Side-chain replacements in a minibinder against CutA

The starting design is a helical minibinder of 89 residues that rests its second and third helices on the divalent-cation tolerance protein CutA from Chromatiales. All structures and outcomes here are computed, and none is an experimental measurement.

Target sequence: MTIEQSTIALVITTLDDPRAADELSARLLADGLIACVNQVGPVRSSYHWQGELCHDEEYQLHMKTSLERIDDLKDAIERYHPYDCPEVVILSAESSQSYSEWVQQCVQAAQ

Starting binder sequence: GEELEKRLRRILRILERISERIYEKYSKDPEKFDPSFVNLAHFQIMHYLEKIEKALDEKDYRRARVLIRKLIAFINKFLRRAAEREANQ

Structure prediction before any mutation:
Amino acid sequence: MTIEQSTIALVITTLDDPRAADELSARLLADGLIACVNQVGPVRSSYHWQGELCHDEEYQLHMKTSLERIDDLKDAIERYHPYDCPEVVILSAESSQSYSEWVQQCVQAAQ
Amino acid sequence: GEELEKRLRRILRILERISERIYEKYSKDPEKFDPSFVNLAHFQIMHYLEKIEKALDEKDYRRARVLIRKLIAFINKFLRRAAEREANQ
């Protein structure tokens, strides 16, 4: 077994509307770019925008995919995500062999 | 006060009408404009409109003005993204 066979990608993006979060999740699942997604929230976000300190309630999408699909997933998020500069944080994570195999089967690229 | 809230609610209603026209224009041709691109923008606009109304209901006029500026900036950016996609067809 290689590290790549037991490794998955955890990709995190954030939206402030649960309807948009559901739509993005459904589209990425339908495109076969993620094996599953957890919607985590609400979270309280703090940031500056045009000189103003802002506080918002947001929801994180914790998406699981294979290392091979990361670039395709990034492209899809850029295409569909409503934010101008969305959070897209990518982590490589060790997983159980059975889970990583399942993730890879879910997101195998079309032949 | 009352005069500020009245002006901000008038702006909100204008933005609601603009948002309805945007959705109508871009949702009617799914071959030109991907429905997920249009729907996700629509949900974000609706979310801003809801937050503005809530801020006005709570008399938080500073927050309402910031949210109005964010919505206007978002609409302008969406229109540029949509124009780019139309030009690439």

The binder's second helix lays L40 and F43 against the target helix bearing A20 and E23, while Q44 and H47 reach the loop at target D16. The third helix runs from the strands carrying target W49 and D56, past the loop at P82, to R79.

The first design has two replacements, H to R at position 47 and K to V at position 70. H47, in the second helix, hydrogen bonds to target D16 and D17. K70, in the third, hydrogen bonds to target Y47, packs against W49 and forms a salt bridge with D56. The predicted outcome is a large loss of binding. The binder can no longer be placed with confidence, so there are no new contacts to read. Both old residues made several polar interactions, and either loss could be responsible.

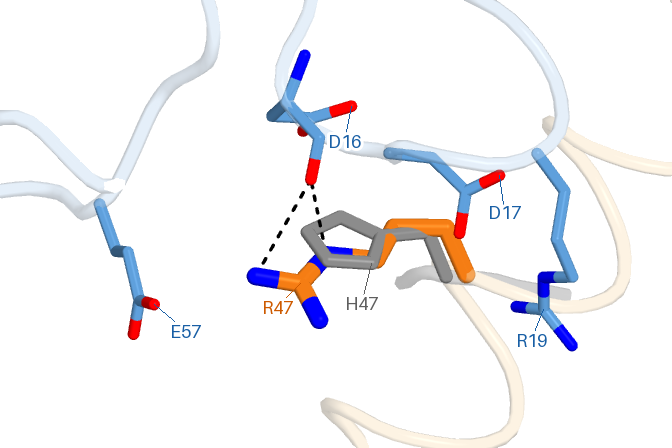
H to R at position 47 near target D16, D17 and R19, with the old side chain gray, the new one orange and the target's residues blue. Throughout, dashed lines are the polar contacts of just the one model drawn; the text goes by what most predictions agree on, which may be fewer bonds.

Again from the starting design, the third helix takes F to R at position 74 and R to D at position 85. F74 lies against target P82, and R85 hydrogen bonds to the backbone of target R79. With these replacements, predicted affinity climbs, and this becomes the current lead. R74 touches target Y83 as well as P82, and D85 forms a salt bridge with target R79. Binder Y48 also gains a hydrogen bond to target D16. Both new charges plausibly suit their surroundings, though the credit cannot be divided.

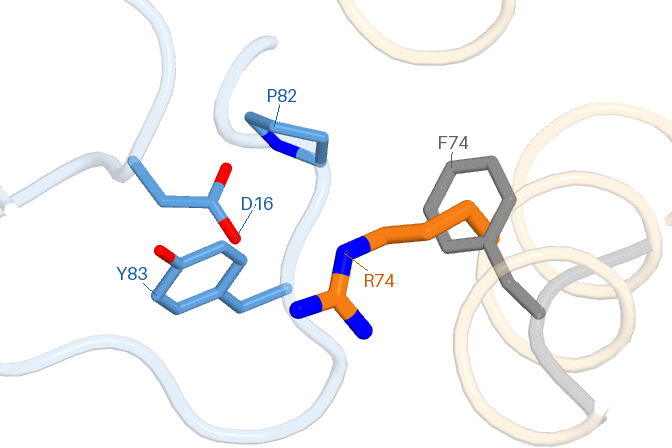
F to R at position 74, with target D16, P82 and Y83.

Next come R to F at position 69 and R to E at position 74, both in the third helix. R69 packs against target W49 and pairs with E52, while R74 rests on target P82 and Y83. When these are introduced, the modelled complex is weaker, and the lead stands. Both new side chains keep the packing, but F69 cannot make the salt bridge, and E74 puts a negative charge near target D16. Removing positive charge from this acidic surface is the likely cost.

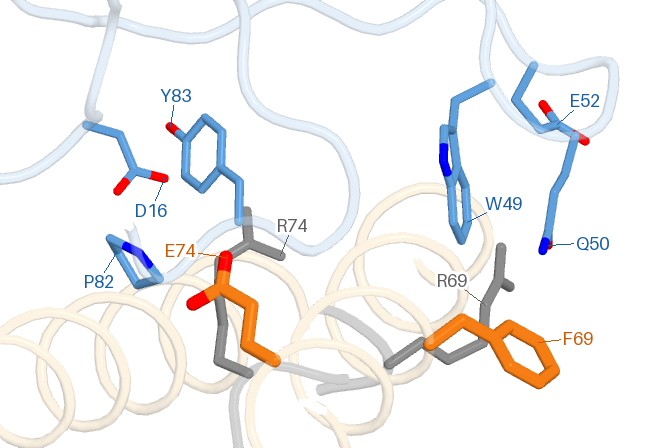
R to E at position 74 and R to F at position 69, with target D16, W49, Q50, E52, P82 and Y83.

In the second helix, the next design makes F to I at position 37 and F to Y at position 43. F37 touches target Y80, and F43 covers target R19, A20 and E23. The computed outcome is a gain in binding, and both are carried forward. I37 now meets target R79 as well as Y80, while Y43 keeps the same neighbours. The branched side chain may fit better, or the hydroxyl may suit a ring flanked by charges; the pair does not tell us which.

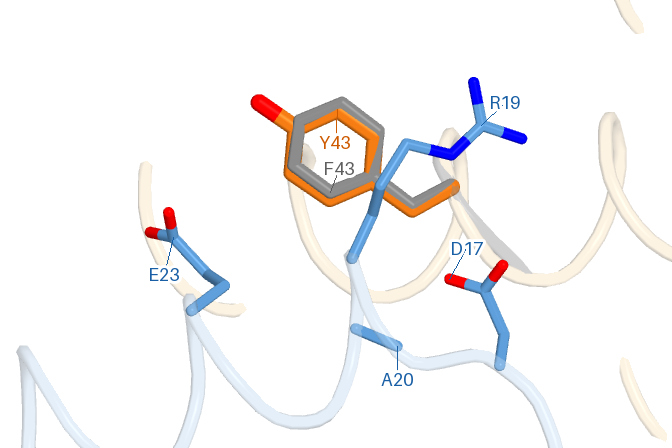
F to Y at position 43, with target D17, R19, A20 and E23.

R to H at position 74 is then made alone, changing the residue that lies across target P82 and Y83. Here the binder's predicted affinity slips, so arginine stays. H74 still touches Y83 and even adds a hydrogen bond to the P82 backbone. Histidine is shorter and mostly neutral, which suggests that arginine's reach and charge near target D16 are worth more than that bond.

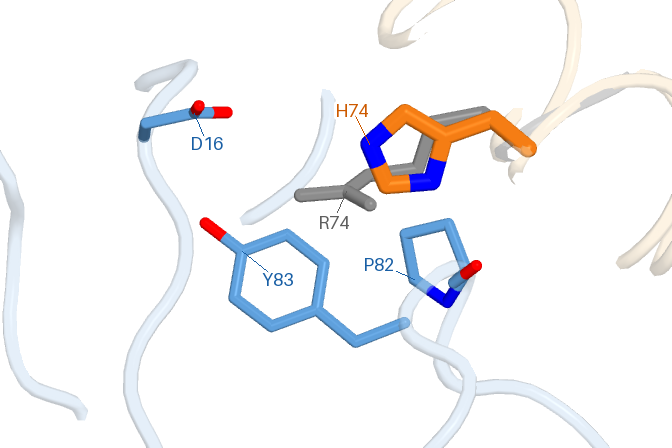
R to H at position 74, with target D16, P82 and Y83.

The following design combines R to F at position 63 with R to W at position 81, toward opposite ends of the third helix. R63 hydrogen bonds to the backbone of target H55 and pairs with D56, while R81 lies against the like-charged target R79. The complex is predicted to be weaker, and neither replacement is kept. W81 packs against R79, but F63 finds no lasting partner. Losing the polar contacts of R63 probably outweighs any relief of repulsion at position 81.

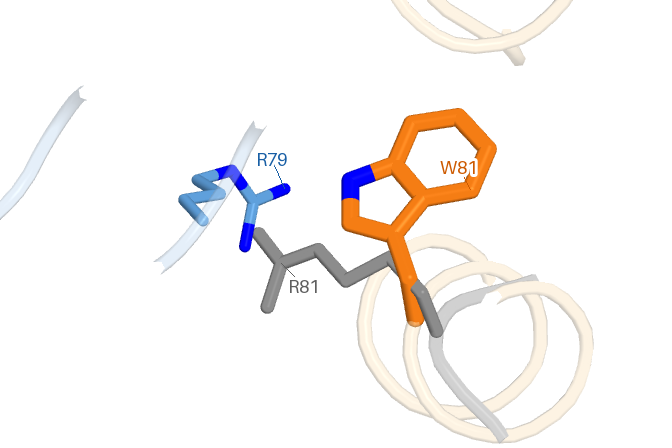
R to W at position 81, with target R79.

Q to R at position 44 is tried together with R to H at position 74. Q44, in the second helix, hydrogen bonds to target D16, and both old residues touch target P82. The result is a predicted loss of binding, leaving the lead unchanged. R44 looks well placed, with a salt bridge to D16 and a hydrogen bond to the P82 backbone, but H74 only grazes P82 and binder K51 loses its own bridge to D16. Since H74 was unfavorable alone, this says little against R44, except that it does not rescue the design.

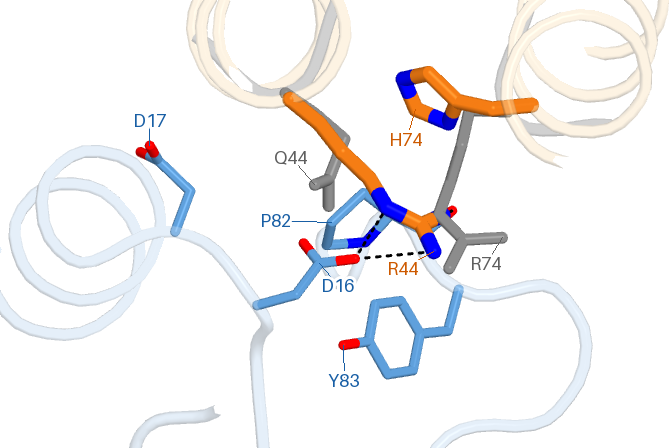
Q to R at position 44 and R to H at position 74, with target D16, D17, P82 and Y83.

M to E at position 46 changes a second-helix residue that only brushes target R19. Where it is made, computed affinity climbs, and the design becomes the current lead. E46 is also barely in contact with R19, so direct contacts do not explain the gain. Attraction between opposite charges, which acts at a distance, is a reasonable guess.

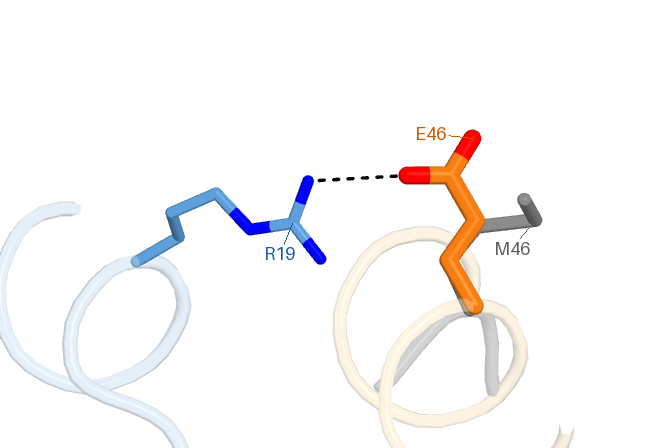
M to E at position 46, with target R19.

V to I at position 66 adds one carbon to a third-helix side chain resting on target E52. When it is introduced, the modelled complex is essentially no different, and valine stays. I66 touches the same residue, and the extra carbon apparently finds nothing useful to fill.

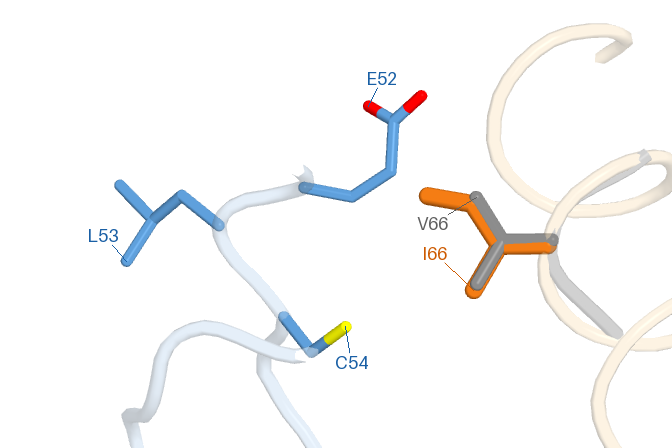
V to I at position 66, with target E52, L53 and C54.

The next design has R to Y at position 69 and R to E at position 81. In the current lead, R69 packs against target W49, hydrogen bonds to the Q50 backbone and pairs with E52, while R81 lies against target R79. The predicted outcome is a large loss of binding, and the design is dropped. Y69 keeps only the W49 contact, and E81 makes just glancing contact with target E78 and R79, with no salt bridge. As with F69, a ring preserves packing but gives up the polar contacts, though neither ring was tested alone.

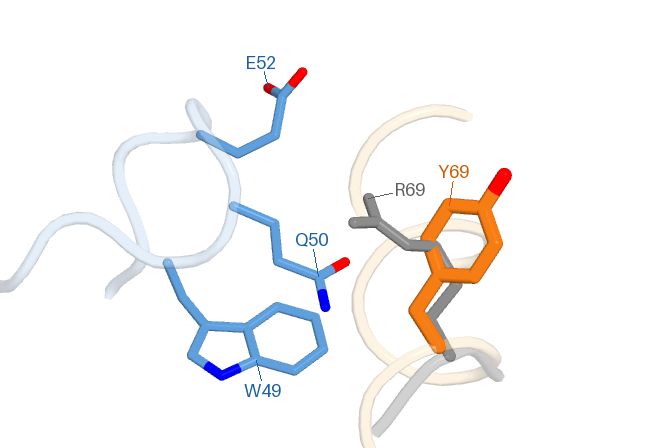
R to Y at position 69, with target W49, Q50 and E52.

L to I at position 40 alters a second-helix residue that now touches target A20, E23 and Y80. With this replacement the binder's expected affinity rises, making it the current lead. I40 gives up A20, keeps E23 and Y80, and reaches target L24 and P82, while binder N39 gains a hydrogen bond to E23. The two side chains are the same size, so branching closer to the backbone probably fits this largely nonpolar patch better.

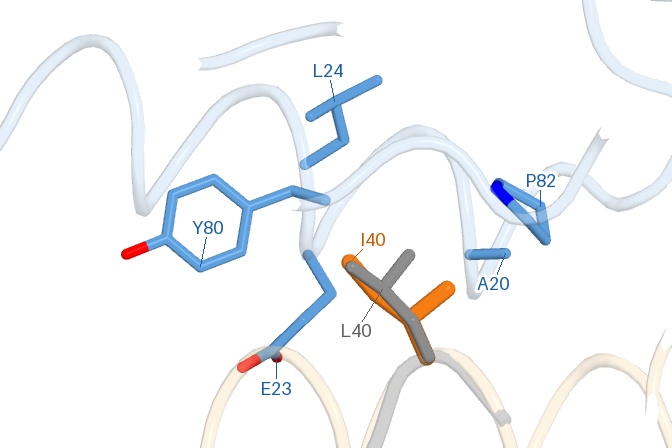
L to I at position 40, with target A20, E23, L24, Y80 and P82.

D to L at position 85 replaces the acid that pairs with target R79 from the end of the third helix. The computed complex is weaker, so aspartate is retained. L85 makes no stable contact, and binder D34 and I37 also lose their hold on R79. This isolates position 85 and suggests that its charge helps keep the target arginine where other binder residues can use it.

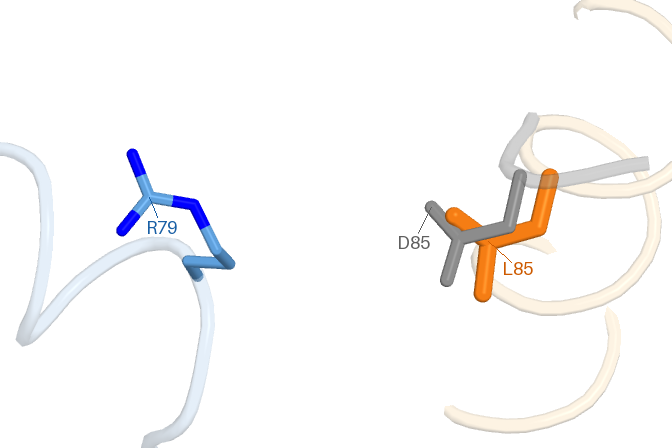
D to L at position 85, with target R79.

The second helix then takes I to F at position 40 and Y to N at position 48. I40 sits among target E23, L24, Y80 and P82, and Y48 both hydrogen bonds to and packs against target D16. The prediction is a large loss of binding, and the lead stands. F40 touches A20, E23 and P82 but leaves L24 and Y80, and N48 scarcely reaches D16. Binder D34 loses target R79 and Y80 too. The ring may be too bulky, the asparagine too short, or both.

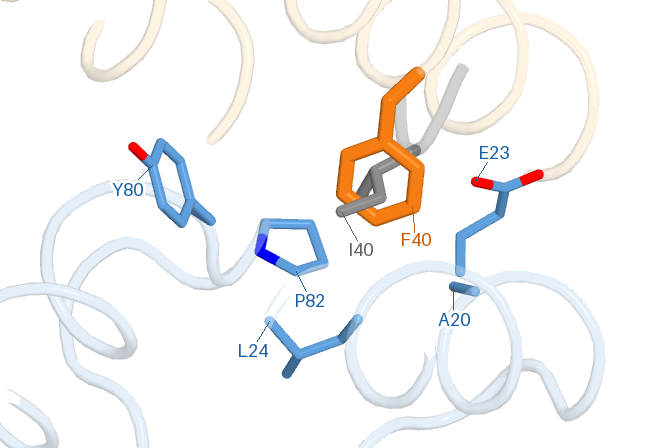
I to F at position 40, with target A20, E23, L24, Y80 and P82.

R to K at position 81 changes a residue that by now only skims target E78 and R79. Predicted affinity is about preserved, and the lead keeps arginine. K81 rests against R79 with the same charge as before, so this peripheral site seems to make little distinction between the two basic side chains.

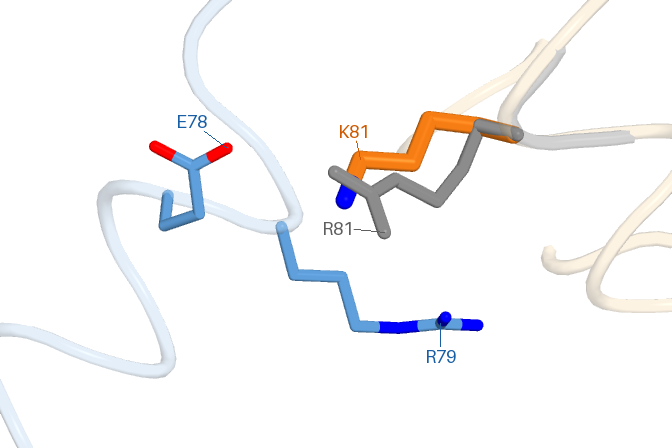
R to K at position 81, with target E78 and R79.

Another design pairs S to Y at position 36 with R to W at position 74. S36, early in the second helix, lies against target R27 and Y80. R74 now has a salt bridge to target D16 alongside its contacts with P82 and Y83. When these are introduced, the modelled complex is much weaker, and both are discarded. Y36 touches target A26 and R27 but not Y80, and W74 keeps only Y83. Binder D34 and N39 lose polar contacts as well. Crowding at position 36 and lost charge at position 74 could both contribute.

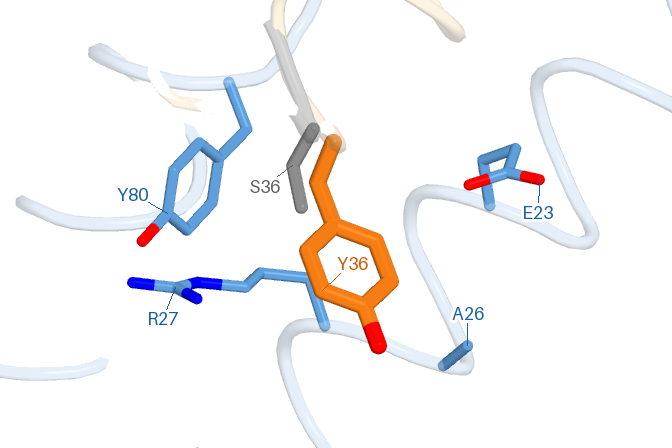
S to Y at position 36, with target E23, A26, R27 and Y80.

K to D at position 70 reverses the charge of the lysine that engages target Y47, W49 and D56. The outcome is a large predicted loss of binding, so lysine stays. D70 holds no steady contact, and binder Y48 comes away from target D16. Aspartate is probably too short to lie along W49 and is repelled by D56. Losing this lysine may also have mattered in the first design, where valine took its place.

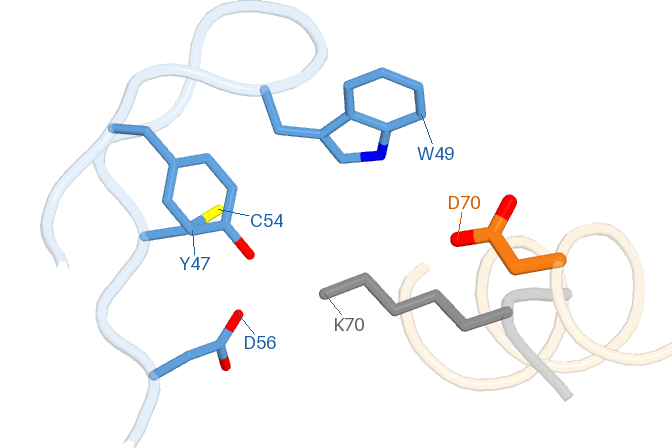
K to D at position 70, with target Y47, W49, C54 and D56.

The best design overall is the lead reached with L to I at position 40, which also carries I37, Y43, E46, R74 and D85. It is predicted to bind far better than the start, with a confidently modelled interface in which E46 does form a salt bridge with target R19.

Final binder sequence: GEELEKRLRRILRILERISERIYEKYSKDPEKFDPSIVNIAHYQIEHYLEKIEKALDEKDYRRARVLIRKLIARINKFLRRAAEDEANQ

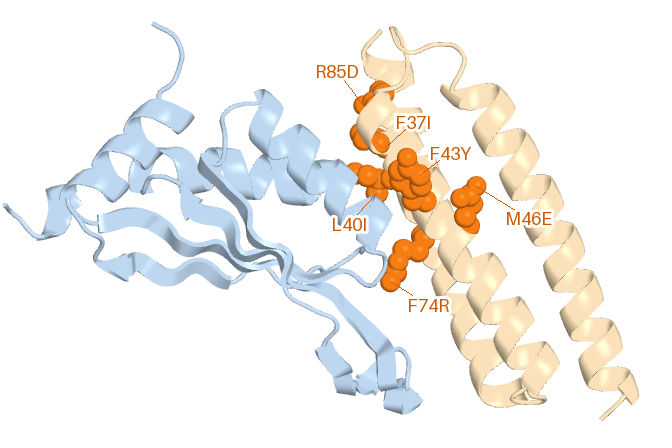
The whole final complex, with the target pale blue, the binder pale orange and the side chains that differ from the start as orange spheres.

For this target, the predictions favor long, positive side chains along the binder's third helix. The clearest cases are K70 against target Y47, W49 and D56, and R74 between target D16 and the P82 loop. R63 facing target D56 and R69 facing target E52 look useful too, though they were changed only in pairs. Acids are favored opposite the target's arginines, at position 46 near R19 and position 85 near R79.

On the second helix, the predictions favor isoleucine at position 40, against target L24, Y80 and P82. The best model surrounds it with I37, a small S36 and an aromatic Y43, and has Q44, H47 and Y48 hydrogen bonding to target D16, though none of these was tested singly. Positions 66 and 81 tolerate the conservative replacements tried. The changes to avoid are an acid at position 70, histidine at 74, leucine at 85 and, on the evidence of paired replacements, aromatic rings in place of salt-bridging arginines or at positions 36 and 40.